A loop tryptophan, with histidines and prolines nearby, marks this site on the endolytic peptidoglycan transglycosylase RlpA from Methylobacteriaceae. The binder is a 67-residue minibinder with three helices. Every complex described here is modelled, and every binding outcome is a prediction drawn from those models rather than a measurement.

Target sequence, possibly a single domain of the protein: MILRHLALRAALACLMLATTPACADWVGRASWYGPESGARRADGRPFRPEAPGAAHWTLPLGTRVRVTDLATGRHVDVTVNDRGPHPRLHRLIDLSLGVARALGIVERGVVTVRVVRL

Starting binder: QYTEQDERDERLMEQFIERIQSLAKAGKLSEAEYEREAREALRSIGMPDDPEMLQQMLGTRPEWAAQ

Backbone model:
């Protein structure tokens, strides 16, 4: 058994020992969606915002997350309740309009956030 | 502008989500399998598939997938 391969696997196992969610945070760009954004589907129907929440691709629907604006240190706790945003937008997560207002990011549009599962 | 191509791309992403959920239920979703599936999904919609792009757009392997 090669020691360097064992050390790599042990390092991955140590990362899994971080059972507190602080080690599984994401940093990326965030924006918001809602009726005022003017977003439309290709068939012309408007996107209908669901209950206050967030869109993310891989977190299970129903996951609670803390989203912290890294420029201001403000945060909101929100439920992931939708998929998206579209990957070509280069954003990690989008917030419903009401959540974005609470975070104070509506006028800035796109901000850098840290997302931590609660 | 939301387009027909955007709708197709989102369907491909939803298929990716379904695939990793299926692999996770079968106990077959390792970190390597997640990375392979995620890279393939990004490529299918014409996006770069390097590790930084994966992390910024999809995040790391989700906790539910790592069971």
């Amino acid at each position: 058994m090669i020691l360097r391969h064992l050390a790599l696997r042990a390092a991955l196992a140590c990362l899994m020992l971080a059972t507190t969610p602080a080690c599984a945070d994401w940093v990326g760009r965030a924006s918001w969606y809602g009726p005022e954004s003017g977003a439309r589907r290709a068939d012309g129907r408007p996107f209908r915002p669901e209950a206050p929440g967030a869109a993310h691709w891989t977190l299970p629907l129903g996951t609670r997350v803390r989203v912290t604006d890294l420029a201001t240190g403000r945060h909101v706790d929100v439920t992931v309740n939708d998929r998206g945003p579209h990957p070509r937008l280069h954003r990690l997560i989008d917030l419903s309009l009401g959540v974005a207002r609470a975070l104070g990011i509506v006028e800035r549009g796109v901000v850098t956030v840290r997302v931590v599962r609660l | 502008q939301y387009t027909e191509q955007d709708e197709r791309d989102e369907r491909l992403m939803e298929q990716f989500i379904e695939r990793i959920q299926s692999l996770a239920k079968a106990g077959k979703l390792s970190e390597a399998e997640y990375e392979r599936e995620a890279r393939e999904a990004l490529r299918s919609i014409g996006m770069p598939d390097d590790p930084e792009m994966l992390q910024q757009m999809l995040g790391t392997r989700p906790e539910w997938a790592a069971q």

At the start, binder helix 1 lays E10, M13 and I17 against that tryptophan, target W57, while its D9 hydrogen-bonds to target H86 and its D6 forms a salt bridge with target R88. Binder I45 and M47 cover target P87, and helix 3 reaches target T58, P60 and R117. Each variant is made from, and compared with, the best design so far, called the parent.

G59L replaces a helix 3 glycine that only grazes target W26. The result is a predicted gain, and the variant becomes the parent. Binder L59 makes a backbone hydrogen bond to W26, and the pose shifts: binder D50 and E52 reach target H90, while binder L58 loses its bond to target T58. Leucine favors a helix more than glycine does and may steady this stretch.

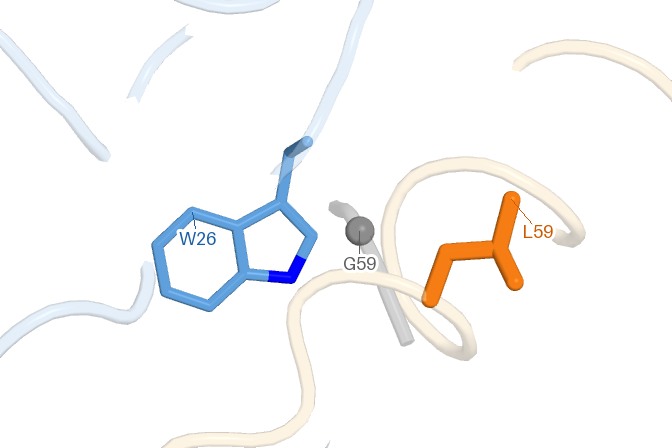
G59L beside target W26, with the old side chain in gray, the new one in orange and the target in blue. Throughout, dashed lines are the polar contacts of just the one model drawn; the discussion ignores those that don't recur across predictions.

E14R+L42I+A66I alters each helix. Binder E14 brushes target W57, L42 brushes target P87, and A66 has no lasting contact. Together they give a predicted loss and are dropped. R14 only skims target A42, W57, D82 and R83, neither isoleucine holds a contact, and binder Q56 leaves target L92. Charge repulsion from R83 or the poorer helix propensity of isoleucine could contribute, but no change is isolated.

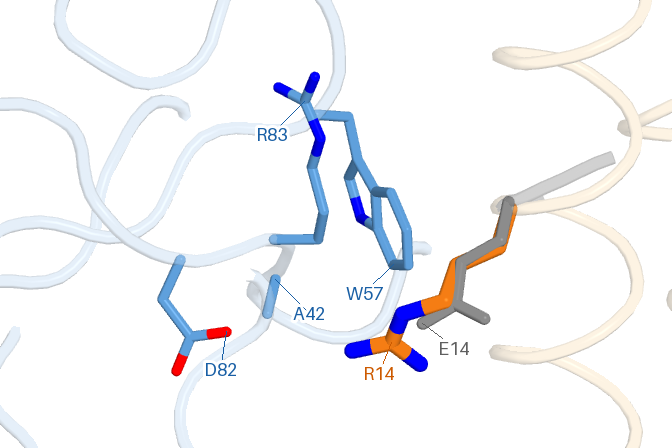
E14R with target A42, W57, D82 and R83.

T60S trims a helix 3 threonine that rests on target W26 and H56 and hydrogen-bonds to target T58. The prediction is essentially unchanged, so the parent stays. Serine gives up H56 and the backbone bond to T58 but keeps W26 and the other T58 bond, suggesting that the hydroxyl matters more than the methyl.

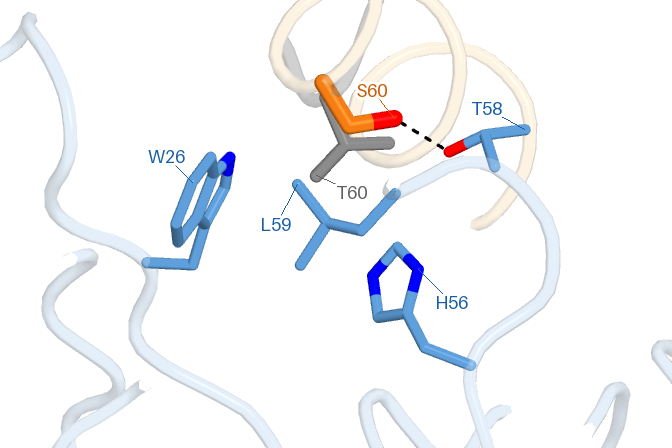
T60S with target W26, H56, T58 and L59, the old binder laid onto the new pose.

P62E swaps out a helix 3 proline lying against target T58. A predicted gain follows, and the change is carried forward. The glutamate has no stable target contact, but binder T60 now packs against T58 and binder E63 against target W26 and L59. Binder L59 loses its bond to W26, and T60 leaves target H56. Removing a proline probably lets the helix settle differently.

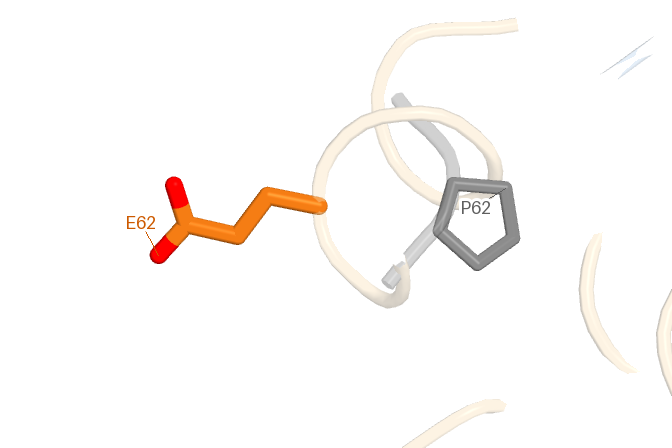
P62E, with the old binder laid onto the new pose and no target residue near enough to draw.

E10D shortens a helix 1 glutamate that touches target W57 and H86. Predicted binding holds level, and the parent is kept. Aspartate retains only W57, and binder D6 also leaves H86, while binder D50 and M53 pack against target H90 and binder L59 regains its bond to target W26. These shifts may offset one another.

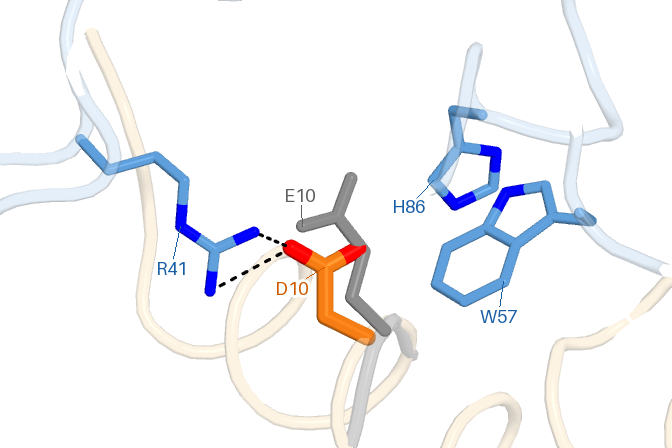
E10D with target R41, W57 and H86, the old binder laid onto the new pose.

D6V+I17M+T60W changes three interface residues. Binder D6 touches target H86 and pairs with R88, binder I17 lies on target W57 and T58, and binder T60 sits among target W26, T58 and L59. The predicted loss is large, and the variant is discarded. It has no reliable modelled placement, so its contacts cannot be read. Losing the salt bridge and crowding position 60 are both plausible causes.

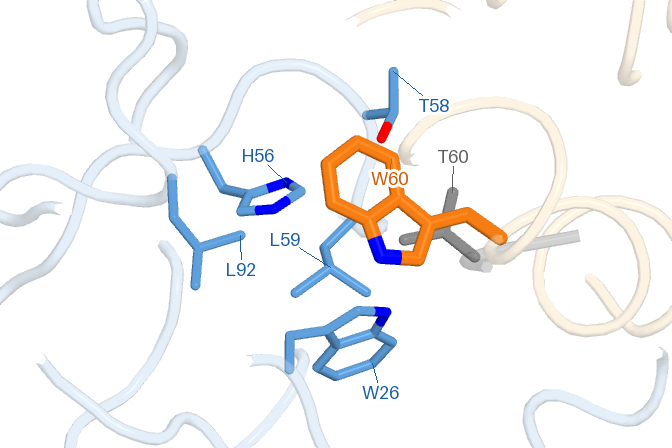
T60W with target W26, H56, T58, L59 and L92.

I20V shrinks a helix 1 residue with no persistent target contact. Neither a gain nor a loss is predicted, and the parent keeps I20. Valine also stays clear of the target, and the binder appears to tolerate the smaller side chain.

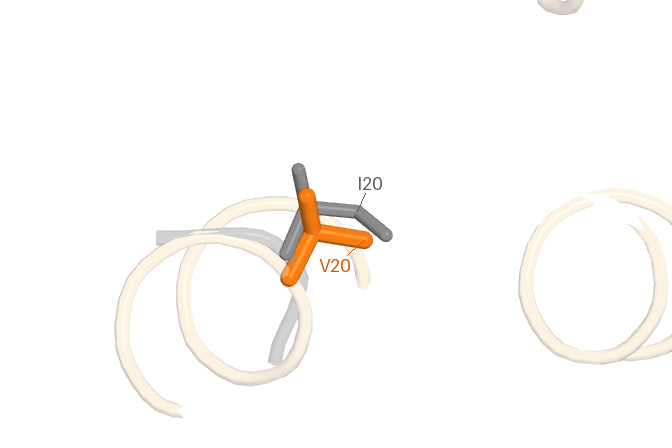
I20V, with no target residue close enough to be shown.

M53I puts a branched side chain in place of a helix 3 methionine resting on target P87. The variant is predicted to match the parent and is not adopted. Isoleucine meets target H90 instead, apparently an even trade of one ring for another.

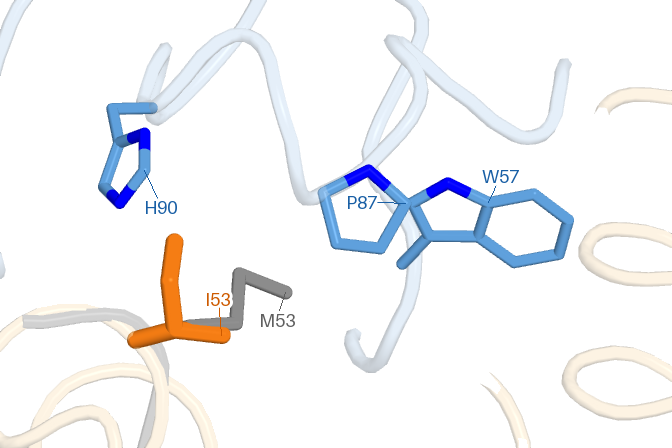
M53I with target W57, P87 and H90.

I45F exchanges the helix 2 isoleucine on target P87 for an aromatic residue. This brings a large predicted loss, so I45 stays. Phenylalanine reaches target W57 and H86 as well as P87, and binder F16 and M57 also meet W57. However, binder E10 and E14 come off W57, and D6 comes off H86. The ring seems to disturb the seating of helix 1, a reminder that new contacts need not mean a better fit.

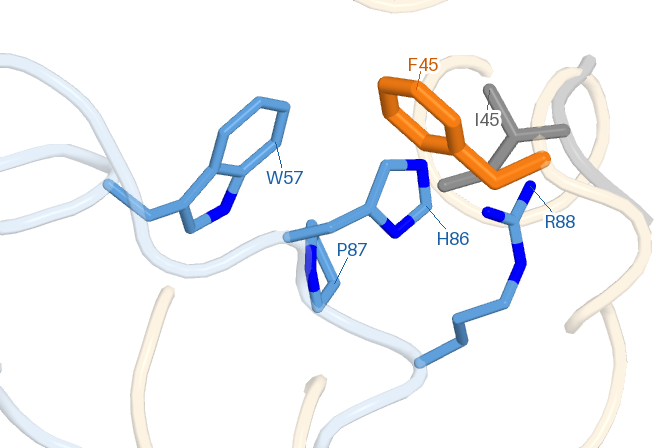
I45F with target W57, H86, P87 and R88.

E52L removes the charge from a helix 3 residue that forms a salt bridge with target R29 and touches target H90. The prediction hardly differs, leaving the parent in place. Leucine keeps the H90 contact without the salt bridge, which suggests that this charge pair contributes little.

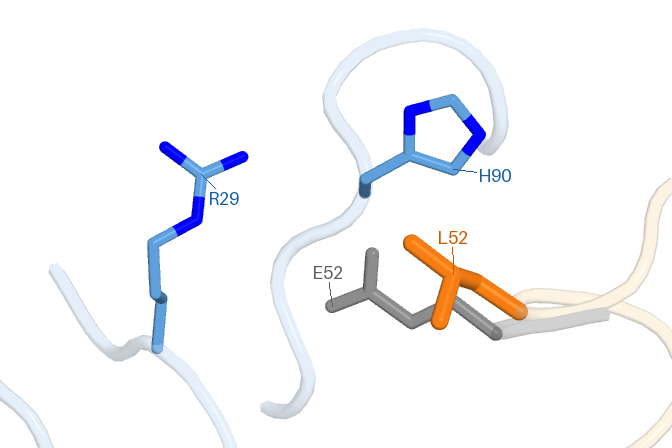
E52L with target R29 and H90.

D6W replaces the helix 1 aspartate that lies against target H86 and pairs with target R88. The outcome is a predicted loss, and D6 is retained. Tryptophan touches target H86 and L89 but cannot form the salt bridge. The added nonpolar surface apparently fails to make up for the missing acid beside R88.

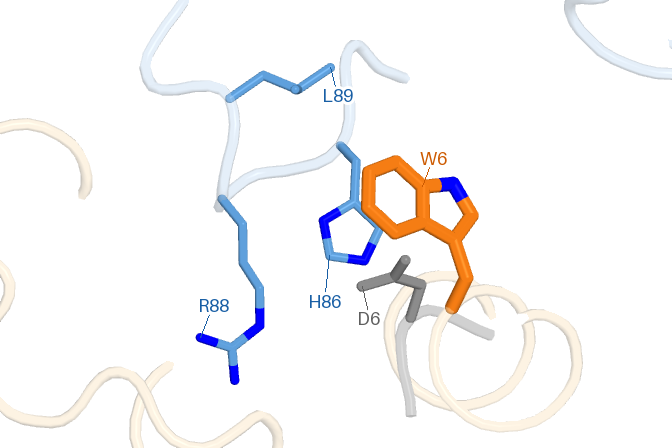
D6W with target H86, R88 and L89.

E63A cuts back a helix 3 glutamate that contacts target W26, L59 and P60 and forms a salt bridge with target R117. It yields a predicted gain and becomes the parent. Alanine keeps only the packing against P60 and R117. It favors a helix and may spare the cost of partly burying a charge, though the contacts alone do not explain the gain.

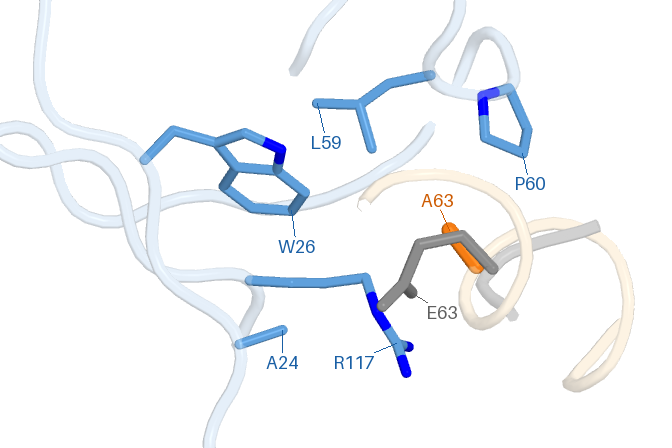
E63A with target A24, W26, L59, P60 and R117.

Y34S takes the ring from a helix 2 tyrosine that scarcely reaches target T58. A large loss is predicted, and the parent stands. Serine has no lasting target contact, binder E14 leaves target W57, and binder D50 loses its hydrogen bond to target H90. Such scattered effects suggest that the tyrosine supports the binder's own fold.

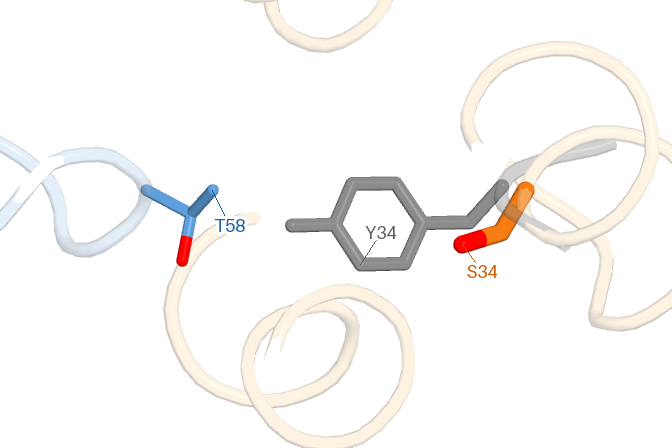
Y34S with target T58.

Y34H+L59V+T60Y alters that tyrosine together with binder L59, which rests on target W26, and binder T60, which bonds to target T58 and touches target W26 and L59. The combination gives a large predicted loss and is set aside. Histidine holds no target contact, valine keeps W26, and Y60 merely grazes T58, from which binder M57 also withdraws. Either the loss of Y34 or the bulk at position 60 could be responsible, and an effect of valine cannot be excluded.

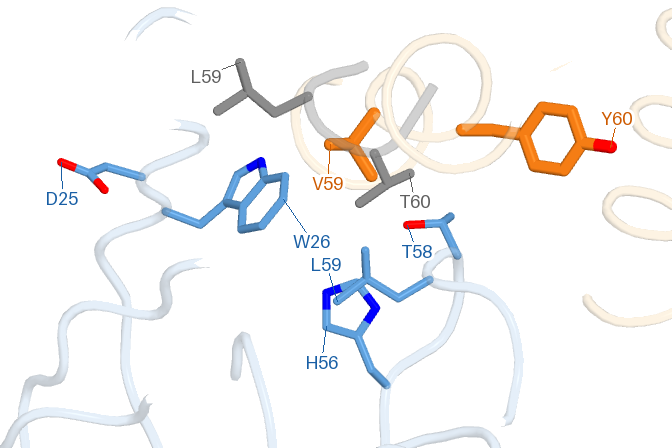
Binder T60Y and L59V with target D25, W26, H56, T58 and L59.

M47R+P51E+T60S changes a loop methionine on target P87 and R88, a helix 3 proline with no regular target contact, and the threonine bonded to target T58. The set produces a predicted gain and becomes the parent. R47 keeps the methionine's contacts, and S60 keeps the hydrogen bond. Binder D6, E10 and M53 add packing against target R88, H86 and W57 respectively, while binder D50 loses its bond to target H90. T60S alone is neutral in an earlier parent, which hints at a role for the other changes without separating them.

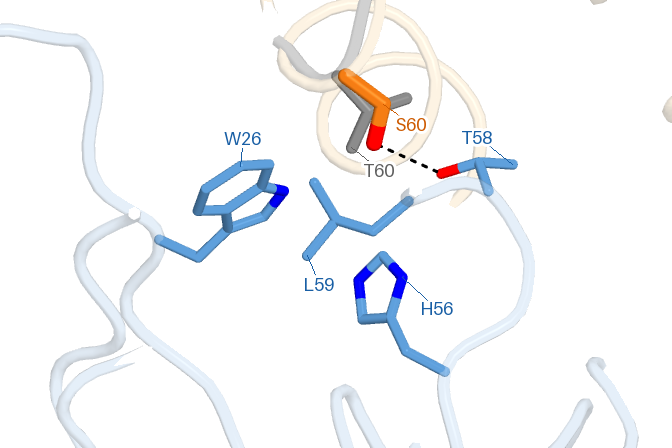
T60S with target W26, H56, T58 and L59.

M13W enlarges a helix 1 methionine that lies on target W57. The models predict a loss, so M13 remains. The new tryptophan packs against W57 and hydrogen-bonds to its backbone, but binder E10, E14 and I17 lose their contacts with target H86, W57 and T58 respectively. The rigid ring probably displaces neighbors that a flexible methionine accommodates.

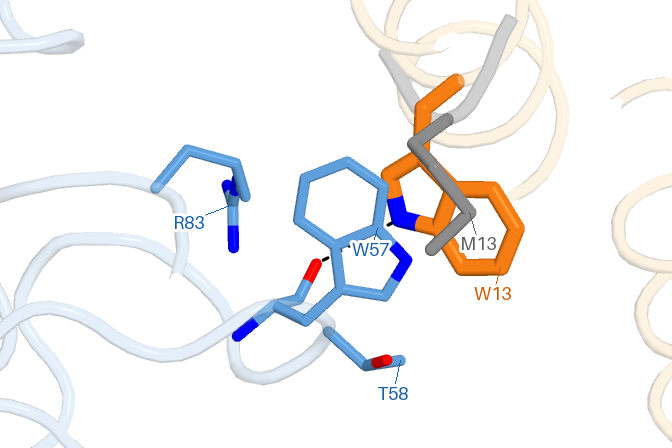
M13W with target W57, T58 and R83.

E52N replaces a helix 3 glutamate that, in this parent, has no sustained target contact. Predicted binding is about the same, and the change is not kept. Asparagine likewise stays off the target, and binder D6 loses its packing against target R88 at no evident cost. As with E52L, the charge here seems dispensable.

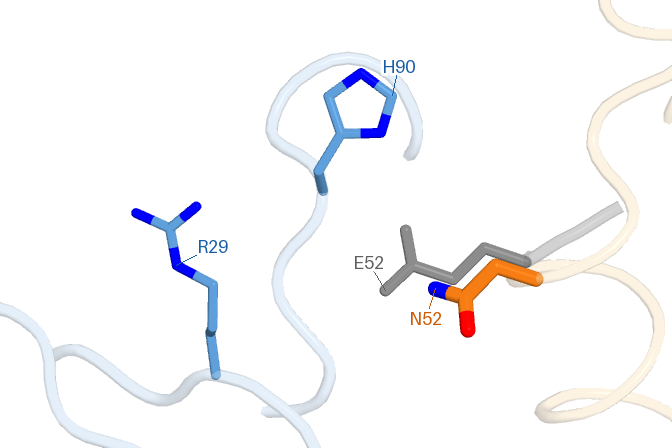
E52N with target R29 and H90.

The best design overall is M47R+P51E+G59L+T60S+P62E+E63A, a large predicted gain over the start, with a confidently modelled interface.

Final binder: QYTEQDERDERLMEQFIERIQSLAKAGKLSEAEYEREAREALRSIGRPDDEEMLQQMLLSREAWAAQ

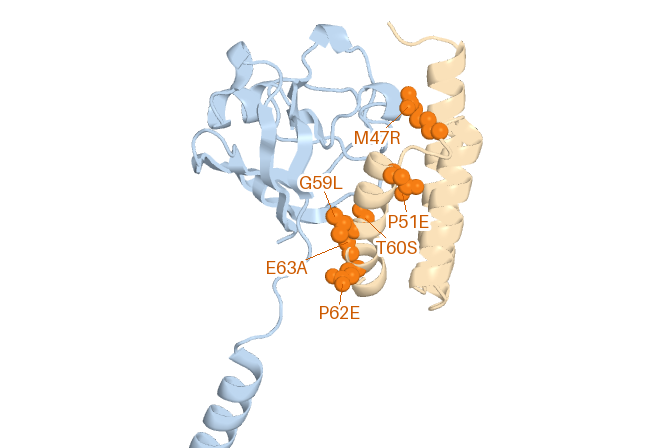
The whole final complex, with the target in pale blue, the binder in pale orange and the side chains that differ from the start as orange spheres.

Against this target, the predictions favor a binder that seats helix 1 across target W57, T58, H86 and R88. That means an acid at binder position 6 for R88, D9 to hydrogen-bond with H86, a flexible methionine at 13 flanked by E10 and E14 on W57, and I17 on T58. Aspartate also serves at position 10. Target P87 suits moderately sized or flexible side chains, here binder I45, R47 and M53.

Along helix 3, the predictions favor leucine over glycine at binder 59 beside target W26, a small hydroxyl side chain at 60 for target T58, glutamate over proline at 62, and alanine at 63 against target P60 and R117. Binder W64 bonds to the T58 backbone in both the starting and final models, though no variant tests it. Positions 20, 52 and 53 tolerate the changes tried.

The models argue against removing the acid at binder 6, replacing binder Y34 despite its faint target contact, and putting large rings at 13 or 45, even where they add contacts. The same probably holds for rings at 60, although these appear only alongside other changes.